The target is an ArsR family transcriptional regulator.

Target sequence: MDTEDTIAVLSAIAQPTRLAAFRLLARAEPRGISAGDLARRLDVPQNTLSSHLAVLAQAGLVRGERRSRSIIYRPDLSGVREAVLFLLADCCDGRPEICAPVRDTLSRLCQPDEEACCK

Starting antibody Fv, with VH and VL each numbered sequentially: VH: EVQLVQSGAEVKKPGSSVKVSCKASGGTFSNYEISWVRQAPGQGLEWMGGIIMSRGYPNYAQKFQGRVTITADESTSTAYMELSSLRSEDTAVYYCARNDLSEDDVGYYFESWGQGTLVTVSS VL: NFMLTQPHSVSESPGKTVTISCTRSSGSIEHQYVYWYQQRPGSAPTTVIYRNDERPSGVPDRFSGSIDSSSNSASLTISGLKTEDEADYYCQSDDVYLNQAVFGGGTKLTVL

Predicted starting complex, target first:
């Protein structure tokens, strides 16, 4: 992950509705949530939520999956993990007590296999 | 059926810390959250925070951020709540409660409660 | 942040009907589920209303819940009041943006 990718991920999350949507999706794993249910729970119009989901999807933070009559959204937690690890790549040379715990915690968070991530 | 068994009552001095345990057993869902809810004498219920057992990272109410630490040991199905810098107004019954993160509801619903742990803070 | 406001106390005679309100201060009451808990002295809370208006197994059908979008409130209604209904009652819902549970202040029901 490079600087441009990291900025895209952080920019996509830096908005109250998008942050809340992402956290709600993470809480719902592995089930996912439909766009309609997300809009209802976040108390926003569906067209507004669709715009937010498009921003998150373009940053690689959510993906839609068709299930029967609905599109179900799930988070992709690897993008957040990689962005945080990018921020920490050159930090804390004199402060390993700060950076090492964060790196260790993140390495346990969500493996590349999405199904394993949420178990 | 879910059972939540908490550690016993504690008497503490101001400025100290208390750590309460909550052991969960039973239930059909593997993905659940343990929340901590306190109730001061004669007062209402107050949510302090929670932890999804399989994920191990807590979420705290803003009022308690910085004083409460919630942890989980998934291998023993036990959650812990530690409250530091105790004051007399922290005297309360501390409940753990279980929220099953079922496919139909990802919000907070507390179907099962522990018996409560009385923490008394006095000099 | 939002609050759930309940009356501090209500009272009514046996056999009558009481309604306990739970008003949400911001955001729509209908977009998050409301749960109702009964608490007797010295005991942990137990659920009397699940997901706005459903009764868990073992809860008498004289307990009912409802949502009123126009007043942005939930209500717990107990008909045919019995002395055993004397307890504290709490509503609870979610703050989705803070990812937190929020309880109402509680209502003491006295059956006289």
């Amino acid at each position: 992950m490079d600087t441009e990718d990291t900025i895209a991920v952080l920019s996509a999350i830096a908005q109250p509705t998008r942050l809340a949507a992402f956290r709600l999706l993470a809480r719902a794993e592995p089930r996912g949530i439909s766009a309609g249910d997300l809009a209802r729970r976040l108390d926003v119009p569906q067209n507004t939520l669709s715009s937010h989901l498009a921003v998150l999807a373009q940053a690689g933070l959510v993906r839609g999956e068709r299930r029967s009559r609905s599109i179900i959204y799930r988070p992709d937690l690897s993008g957040v993990r990689e962005a945080v690890l990018f921020l920490l790549a050159d930090c804390c040379d004199g402060r390993p007590e700060i950076c090492a715990p964060v790196r260790d915690t993140l390495s346990r968070l969500c493996q590349p296999d999405e199904e394993a991530c949420c178990k | 059926e879910v059972q939540l068994v908490q550690s016993g009552a504690e008497v503490k001095k101001p400025g100290s810390s208390v750590k309460v345990s909550c052991k969960a057993s039973g239930g059909t869902f593997s993905n659940y959250e343990i929340s901590w809810v306190r109730q001061a004498p004669g007062q209402g219920l107050e949510w302090m925070g929670g932890i999804i057992m399989s994920r191990g990272y807590p979420n705290y109410a803003q009022k308690f951020q910085g004083r409460v630490t919630i942890t989980a040991d998934e291998s023993t199905s036990t959650a812990y709540m530690e409250l530091s810098s105790l004051r007399s107004e922290d005297t309360a019954v501390y409940y753990c409660a279980r929220n099953d993160l079922s496919e139909d509801d990802v919000g907070y619903y507390f179907e099962s409660w522990g018996q409560g742990t009385l923490v008394t803070v006095s000099s | 942040n939002f609050m759930l406001t309940q009356p501090h106390s209500v009272s009514e005679s046996p056999g009558k009907t009481v309604t306990i309100s739970c008003t949400r201060s911001s955001g729509s009451i209908e977009h998050q589920y409301v749960y109702w808990y009964q608490q007797r002295p010295g005991s942990a809370p137990t659920t009397v209303i699940y997901r706005n208006d459903e009764r868990p197994s073992g809860v008498p059908d004289r307990f009912s819940g409802s949502i009123d979008s126009s007043s942005n409130s939930a209500s717990l209604t107990i008909s045919g009041l019995k002395t055993e209904d004397e307890a504290d009652y709490y509503c609870q819902s979610d703050d989705v943006y803070l990812n937190q549970a929020v309880f109402g202040g509680g209502t003491k029901l006295t059956v006289l």

Every structure here is computed, as is every judgment of whether an edit helps binding; nothing is measured.

Round 1 tries VH V106->L in CDR-H3, and predicted binding stays where it was. The valine rests against target A28 while its backbone hydrogen-bonds to target R27. Leucine keeps both interactions and reaches further, to target I33 and R41. Elsewhere, though, VH G107 loses its backbone hydrogen bond to target R27, and target R41 loses a hydrogen bond from VL Q32 and a salt bridge with VL D94. The gains and losses may cancel. The starting design remains the running best.

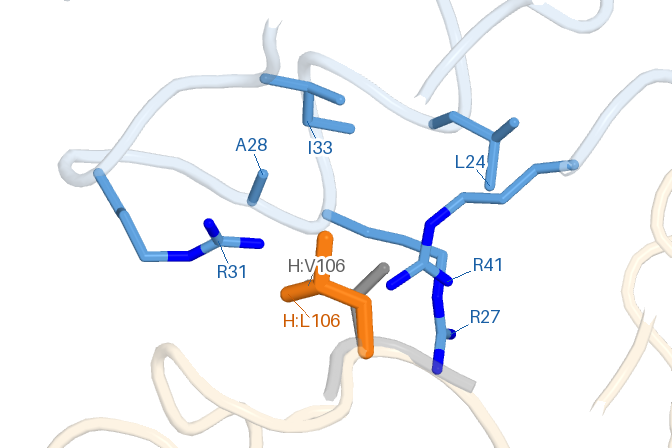
VH V106->L near target R27, A28, I33 and R41, with the old side chain in gray, the new one in orange and the target's residues in blue. In every panel, a dashed line is a polar contact in that particular model; the discussion ignores those that don't recur across predictions.

With VH R55->W in CDR-H2, the round 2 binder is expected to hold the target much as before. Arginine hydrogen-bonds to the backbone of target A26 and E29. Tryptophan gives that up, lying against target T105 and L109 and making a backbone hydrogen bond to target R108, while VL N99 picks up contact with target R23. Exchanging polar contacts for a broad aromatic surface looks like an even trade, and arginine stays.

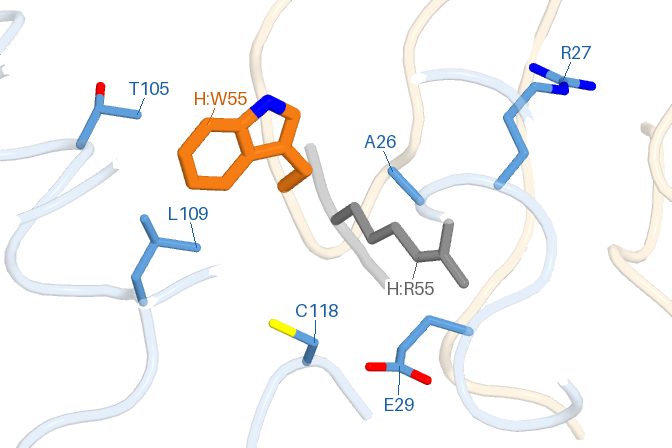
VH R55->W with target A26, E29, T105 and L109.

The predicted verdict on round 3, VL Q32->N in CDR-L1: improved binding. Glutamine hydrogen-bonds to both the backbone and the side chain of target R41, and also leans on that residue. Asparagine, one methylene shorter, keeps the hydrogen bonds without the packing. VH E103 also loses its backbone hydrogen bond to target R31, and VL V96 comes away from target L42. A shorter amide may be cheaper to hold in position, but the contacts alone don't explain the gain. This variant becomes the running best.

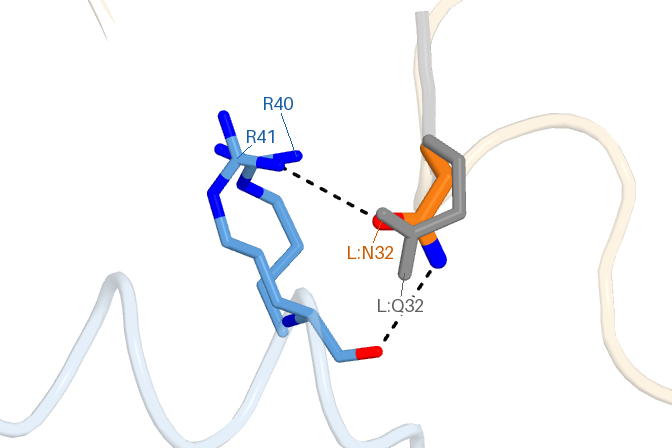
VL Q32->N beside target R40 and R41.

Round 4's variant, VL G27->R in CDR-L1, is predicted to bind about as well as the running best. Glycine only grazes target D43, whereas arginine settles against it. The VH E103 hydrogen bond to target R31 and the VL V96 contact with target L42 both return. A positive side chain beside an aspartate sounds attractive, but the model shows packing without a salt bridge. The running best is unchanged.

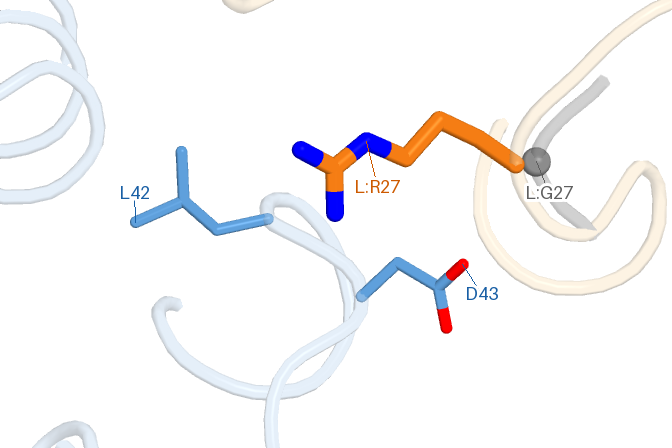
VL G27->R next to target L42 and D43.

In round 5, VH S102->D in CDR-H3 has no real effect on computed binding. Serine has no consistent contact with the target, while aspartate hydrogen-bonds to target R31 through its backbone, an interaction that doesn't use the new charge directly. VH Y57 also meets target T105, and VH E103 and VL V96 regain their contacts with target R31 and L42. The added contacts bring no clear advantage, so the edit is not carried into the next round.

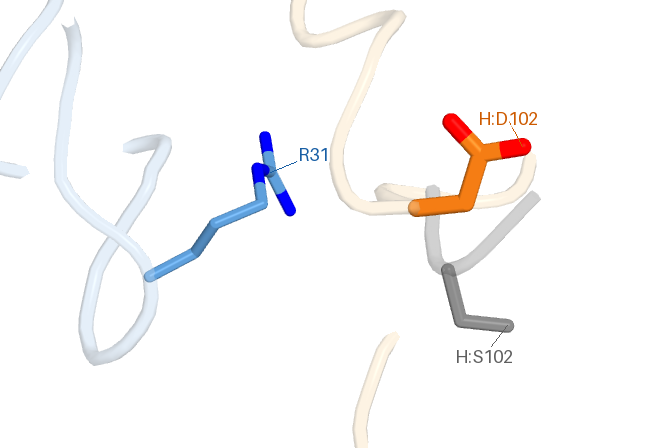
VH S102->D alongside target R31.

When it comes to round 6 and VH F29->S in CDR-H1, predicted binding holds level. Neither phenylalanine nor serine keeps in touch with the target, which probably explains why such a large change in size matters so little. Phenylalanine stays.

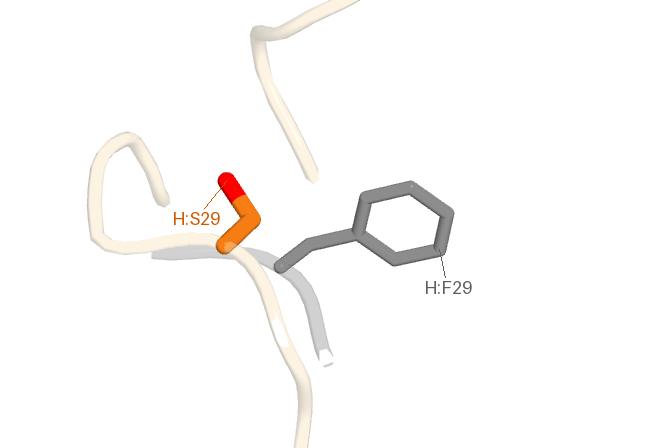
VH F29->S, with no target residue close enough to draw.

Once round 7 puts VL Y97->I and VL N99->I together in CDR-L3, the binder is predicted to hold the target far more loosely. The tyrosine lies across target P16, A20 and L42 and hydrogen-bonds to the L42 backbone. Its replacement merely brushes target P16, A20 and R23. At VL 99 the trend reverses: asparagine only skims target R23 and R27, while isoleucine presses against both and against target L24. Elsewhere, target R27 gains a hydrogen bond from VH Y108 but loses packing from VH V106, and VL V96 meets target L42 again.

Losing the tyrosine is the likeliest cause, since isoleucine offers neither a broad ring nor a hydroxyl. Neither edit is tested alone, however, so the blame remains uncertain. Both are dropped.

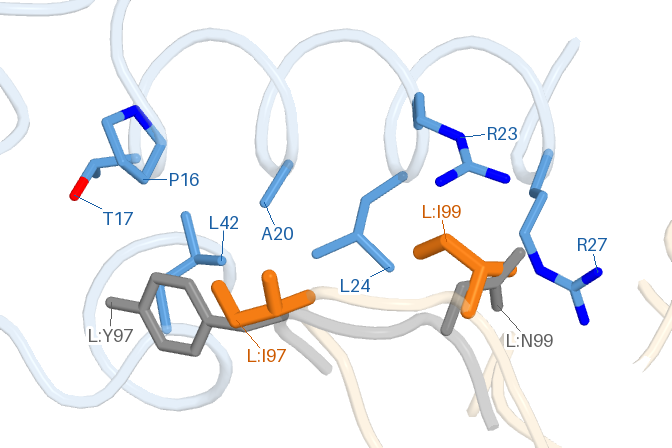
VL Y97->I and VL N99->I among target P16, A20, R23, L24, R27 and L42.

Round 8 pairs VH S102->D with VL H31->S in CDR-L1, and the computed verdict is better binding. The aspartate again makes a backbone hydrogen bond to target R31, where serine had no lasting contact. At VL 31, histidine rests on target R40 and hydrogen-bonds to target D43. Serine instead sits against D43, keeping the position's backbone hydrogen bond to R40. The VH E103 and VL V96 contacts return too.

Because VH S102->D alone is neutral on this same background, the smaller residue at VL 31 probably contributes, either by itself or together with the aspartate. Both edits join the running best.

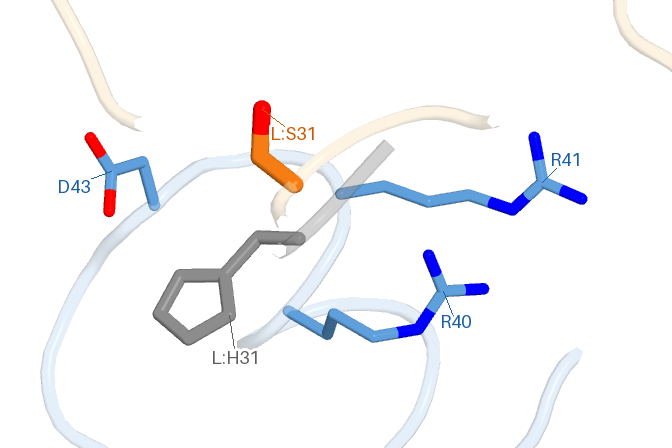
VL H31->S facing target R40, R41 and D43.

Round 9 revisits VL G27->R, and this variant is predicted to bind the target better. As before, arginine turns glycine's glancing contact with target D43 into real packing, while VH D102 loses its backbone hydrogen bond to target R31. The local change mirrors round 4, so the different outcome presumably comes from the background. One possibility is that, with the histidine at VL 31 no longer bonded to D43, the acidic residue is more available to arginine. An edit that is neutral in one setting can be worth retesting once its neighbors change. VL R27 is carried forward.

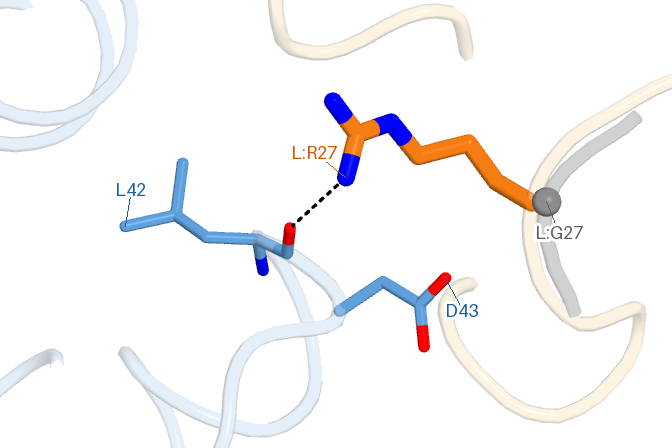
VL G27->R shown with target L42 and D43.

In round 10, VL S31->Y greatly weakens predicted binding. Tyrosine lies against target R40 and D43, but the backbone hydrogen bond to R40 disappears. Both histidine and serine preserve that bond, so a ring as such is tolerated here. The larger tyrosine may push the loop out of hydrogen-bonding position, at a cost its packing cannot repay. The running best keeps serine.

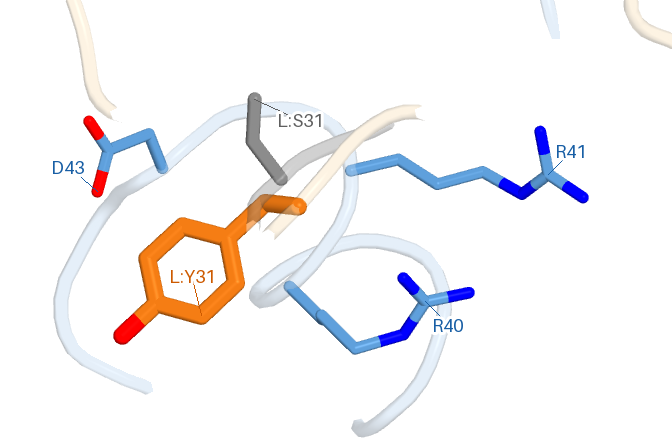
VL S31->Y beside target R40, R41 and D43.

As for round 11, VL N52->D in CDR-L2 leaves modelled binding where it was. A negative charge might seem a good match for this arginine-rich site, but neither asparagine nor aspartate engages the target reliably from here. The edit is set aside.

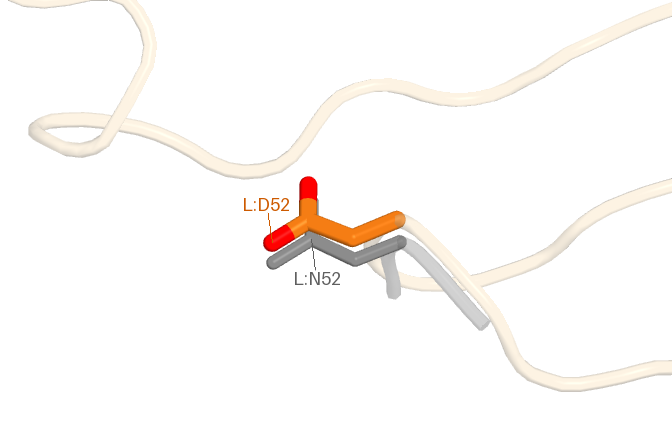
VL N52->D, with no target residue near enough to appear.

With VH M53->I in CDR-H2, the round 12 binder is expected to bind as before. Neither the flexible methionine nor the branched isoleucine makes lasting contact with the target. Nearby VH Y57 loses touch with target T105, apparently at little cost. Methionine stays.

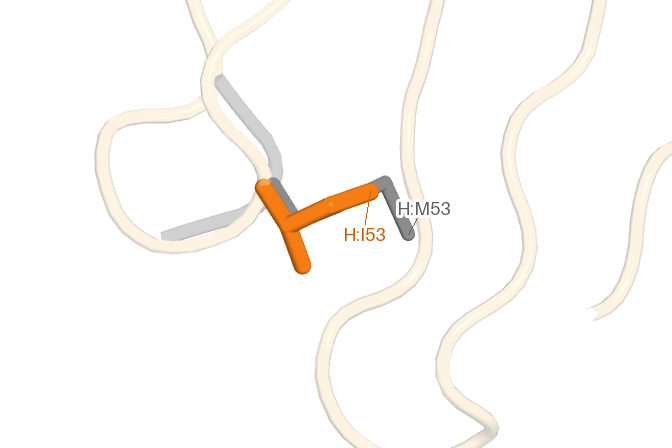
VH M53->I, with no target residue in drawing range.

Round 13 returns to VH F29->S, and the predicted verdict is steady binding. Both residues still lack a stable target contact. Unlike VL 27, this position appears to be too far from the interface for the intervening edits to change its role. The running best retains phenylalanine.

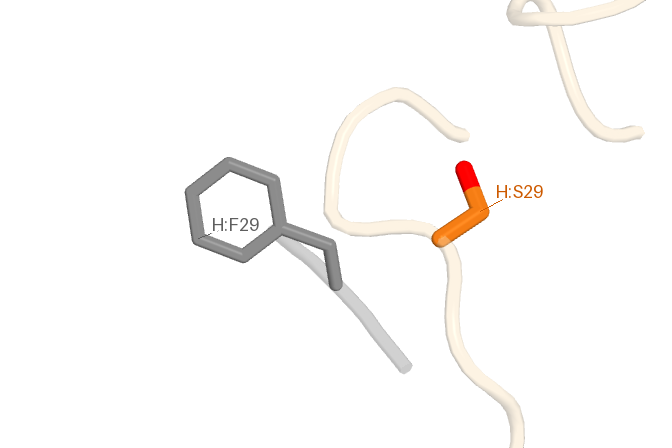
VH F29->S, with no target residue close enough to show.

The round 14 variant, VH V106->P, binds about as well as the running best in the model. Proline preserves valine's contact with target A28 and its backbone hydrogen bond to target R27, and adds packing against target L24, R27 and R41. Meanwhile, VH E103 loses its hydrogen bond to target R31. Valine, leucine and proline all keep the bond to R27, suggesting that backbone placement matters more here than the exact shape of the nonpolar side chain. Valine stays.

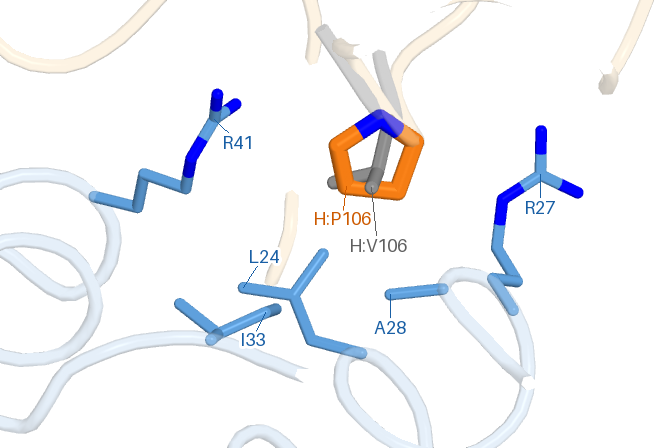
VH V106->P among target L24, R27, A28, I33 and R41.

In round 15, VH Y57->T in CDR-H2 makes no appreciable difference to predicted binding. Tyrosine reaches target T105, and the shorter threonine has no consistent contact. Together with round 12, this suggests that the T105 contact is dispensable. The edit is not kept.

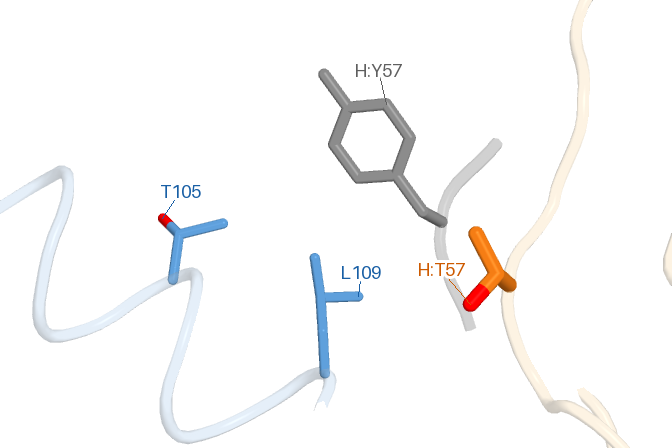
VH Y57->T with target T105 and L109.

The best design overall comes from round 9 and carries VH S102->D, VL G27->R, VL H31->S and VL Q32->N. It is predicted to bind far better than the start, with moderate confidence in the modelled interface.

Final sequence: VH: EVQLVQSGAEVKKPGSSVKVSCKASGGTFSNYEISWVRQAPGQGLEWMGGIIMSRGYPNYAQKFQGRVTITADESTSTAYMELSSLRSEDTAVYYCARNDLDEDDVGYYFESWGQGTLVTVSS VL: NFMLTQPHSVSESPGKTVTISCTRSSRSIESNYVYWYQQRPGSAPTTVIYRNDERPSGVPDRFSGSIDSSSNSASLTISGLKTEDEADYYCQSDDVYLNQAVFGGGTKLTVL

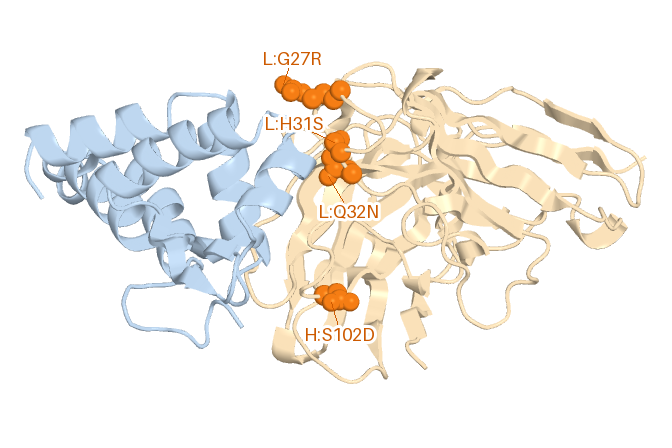
The whole final complex, with the target in pale blue, the binder in pale orange and the side chains that differ from the start as orange spheres.

So what does this target want from a binder? The predictions favor a close fit between CDR-L1 and the target stretch from R40 to D43, since every improvement includes an edit in that loop. That means a short amide at VL 32 to hydrogen-bond to the backbone of target R41, and a small residue at VL 31 that preserves the backbone bond to target R40. With serine at VL 31 and aspartate at VH 102, they also favor arginine at VL 27 against target D43.

Elsewhere, the modelled interface uses the acidic VH E33 and D105 for salt bridges to target R27 and R41, respectively, and the aromatic VH Y108 against target R27, though no edit tests these. VH 106 accepts several nonpolar side chains while its backbone holds target R27. VL 97 appears best left as tyrosine, with its ring over target P16, A20 and L42.

The predictions argue against a bulky tyrosine at VL 31 and against replacing VL Y97 and N99 together with isoleucines. They offer little reward for the edits at VH 29, VH 53, VH 57 and VL 52, or for extra packing bought at the expense of existing hydrogen bonds.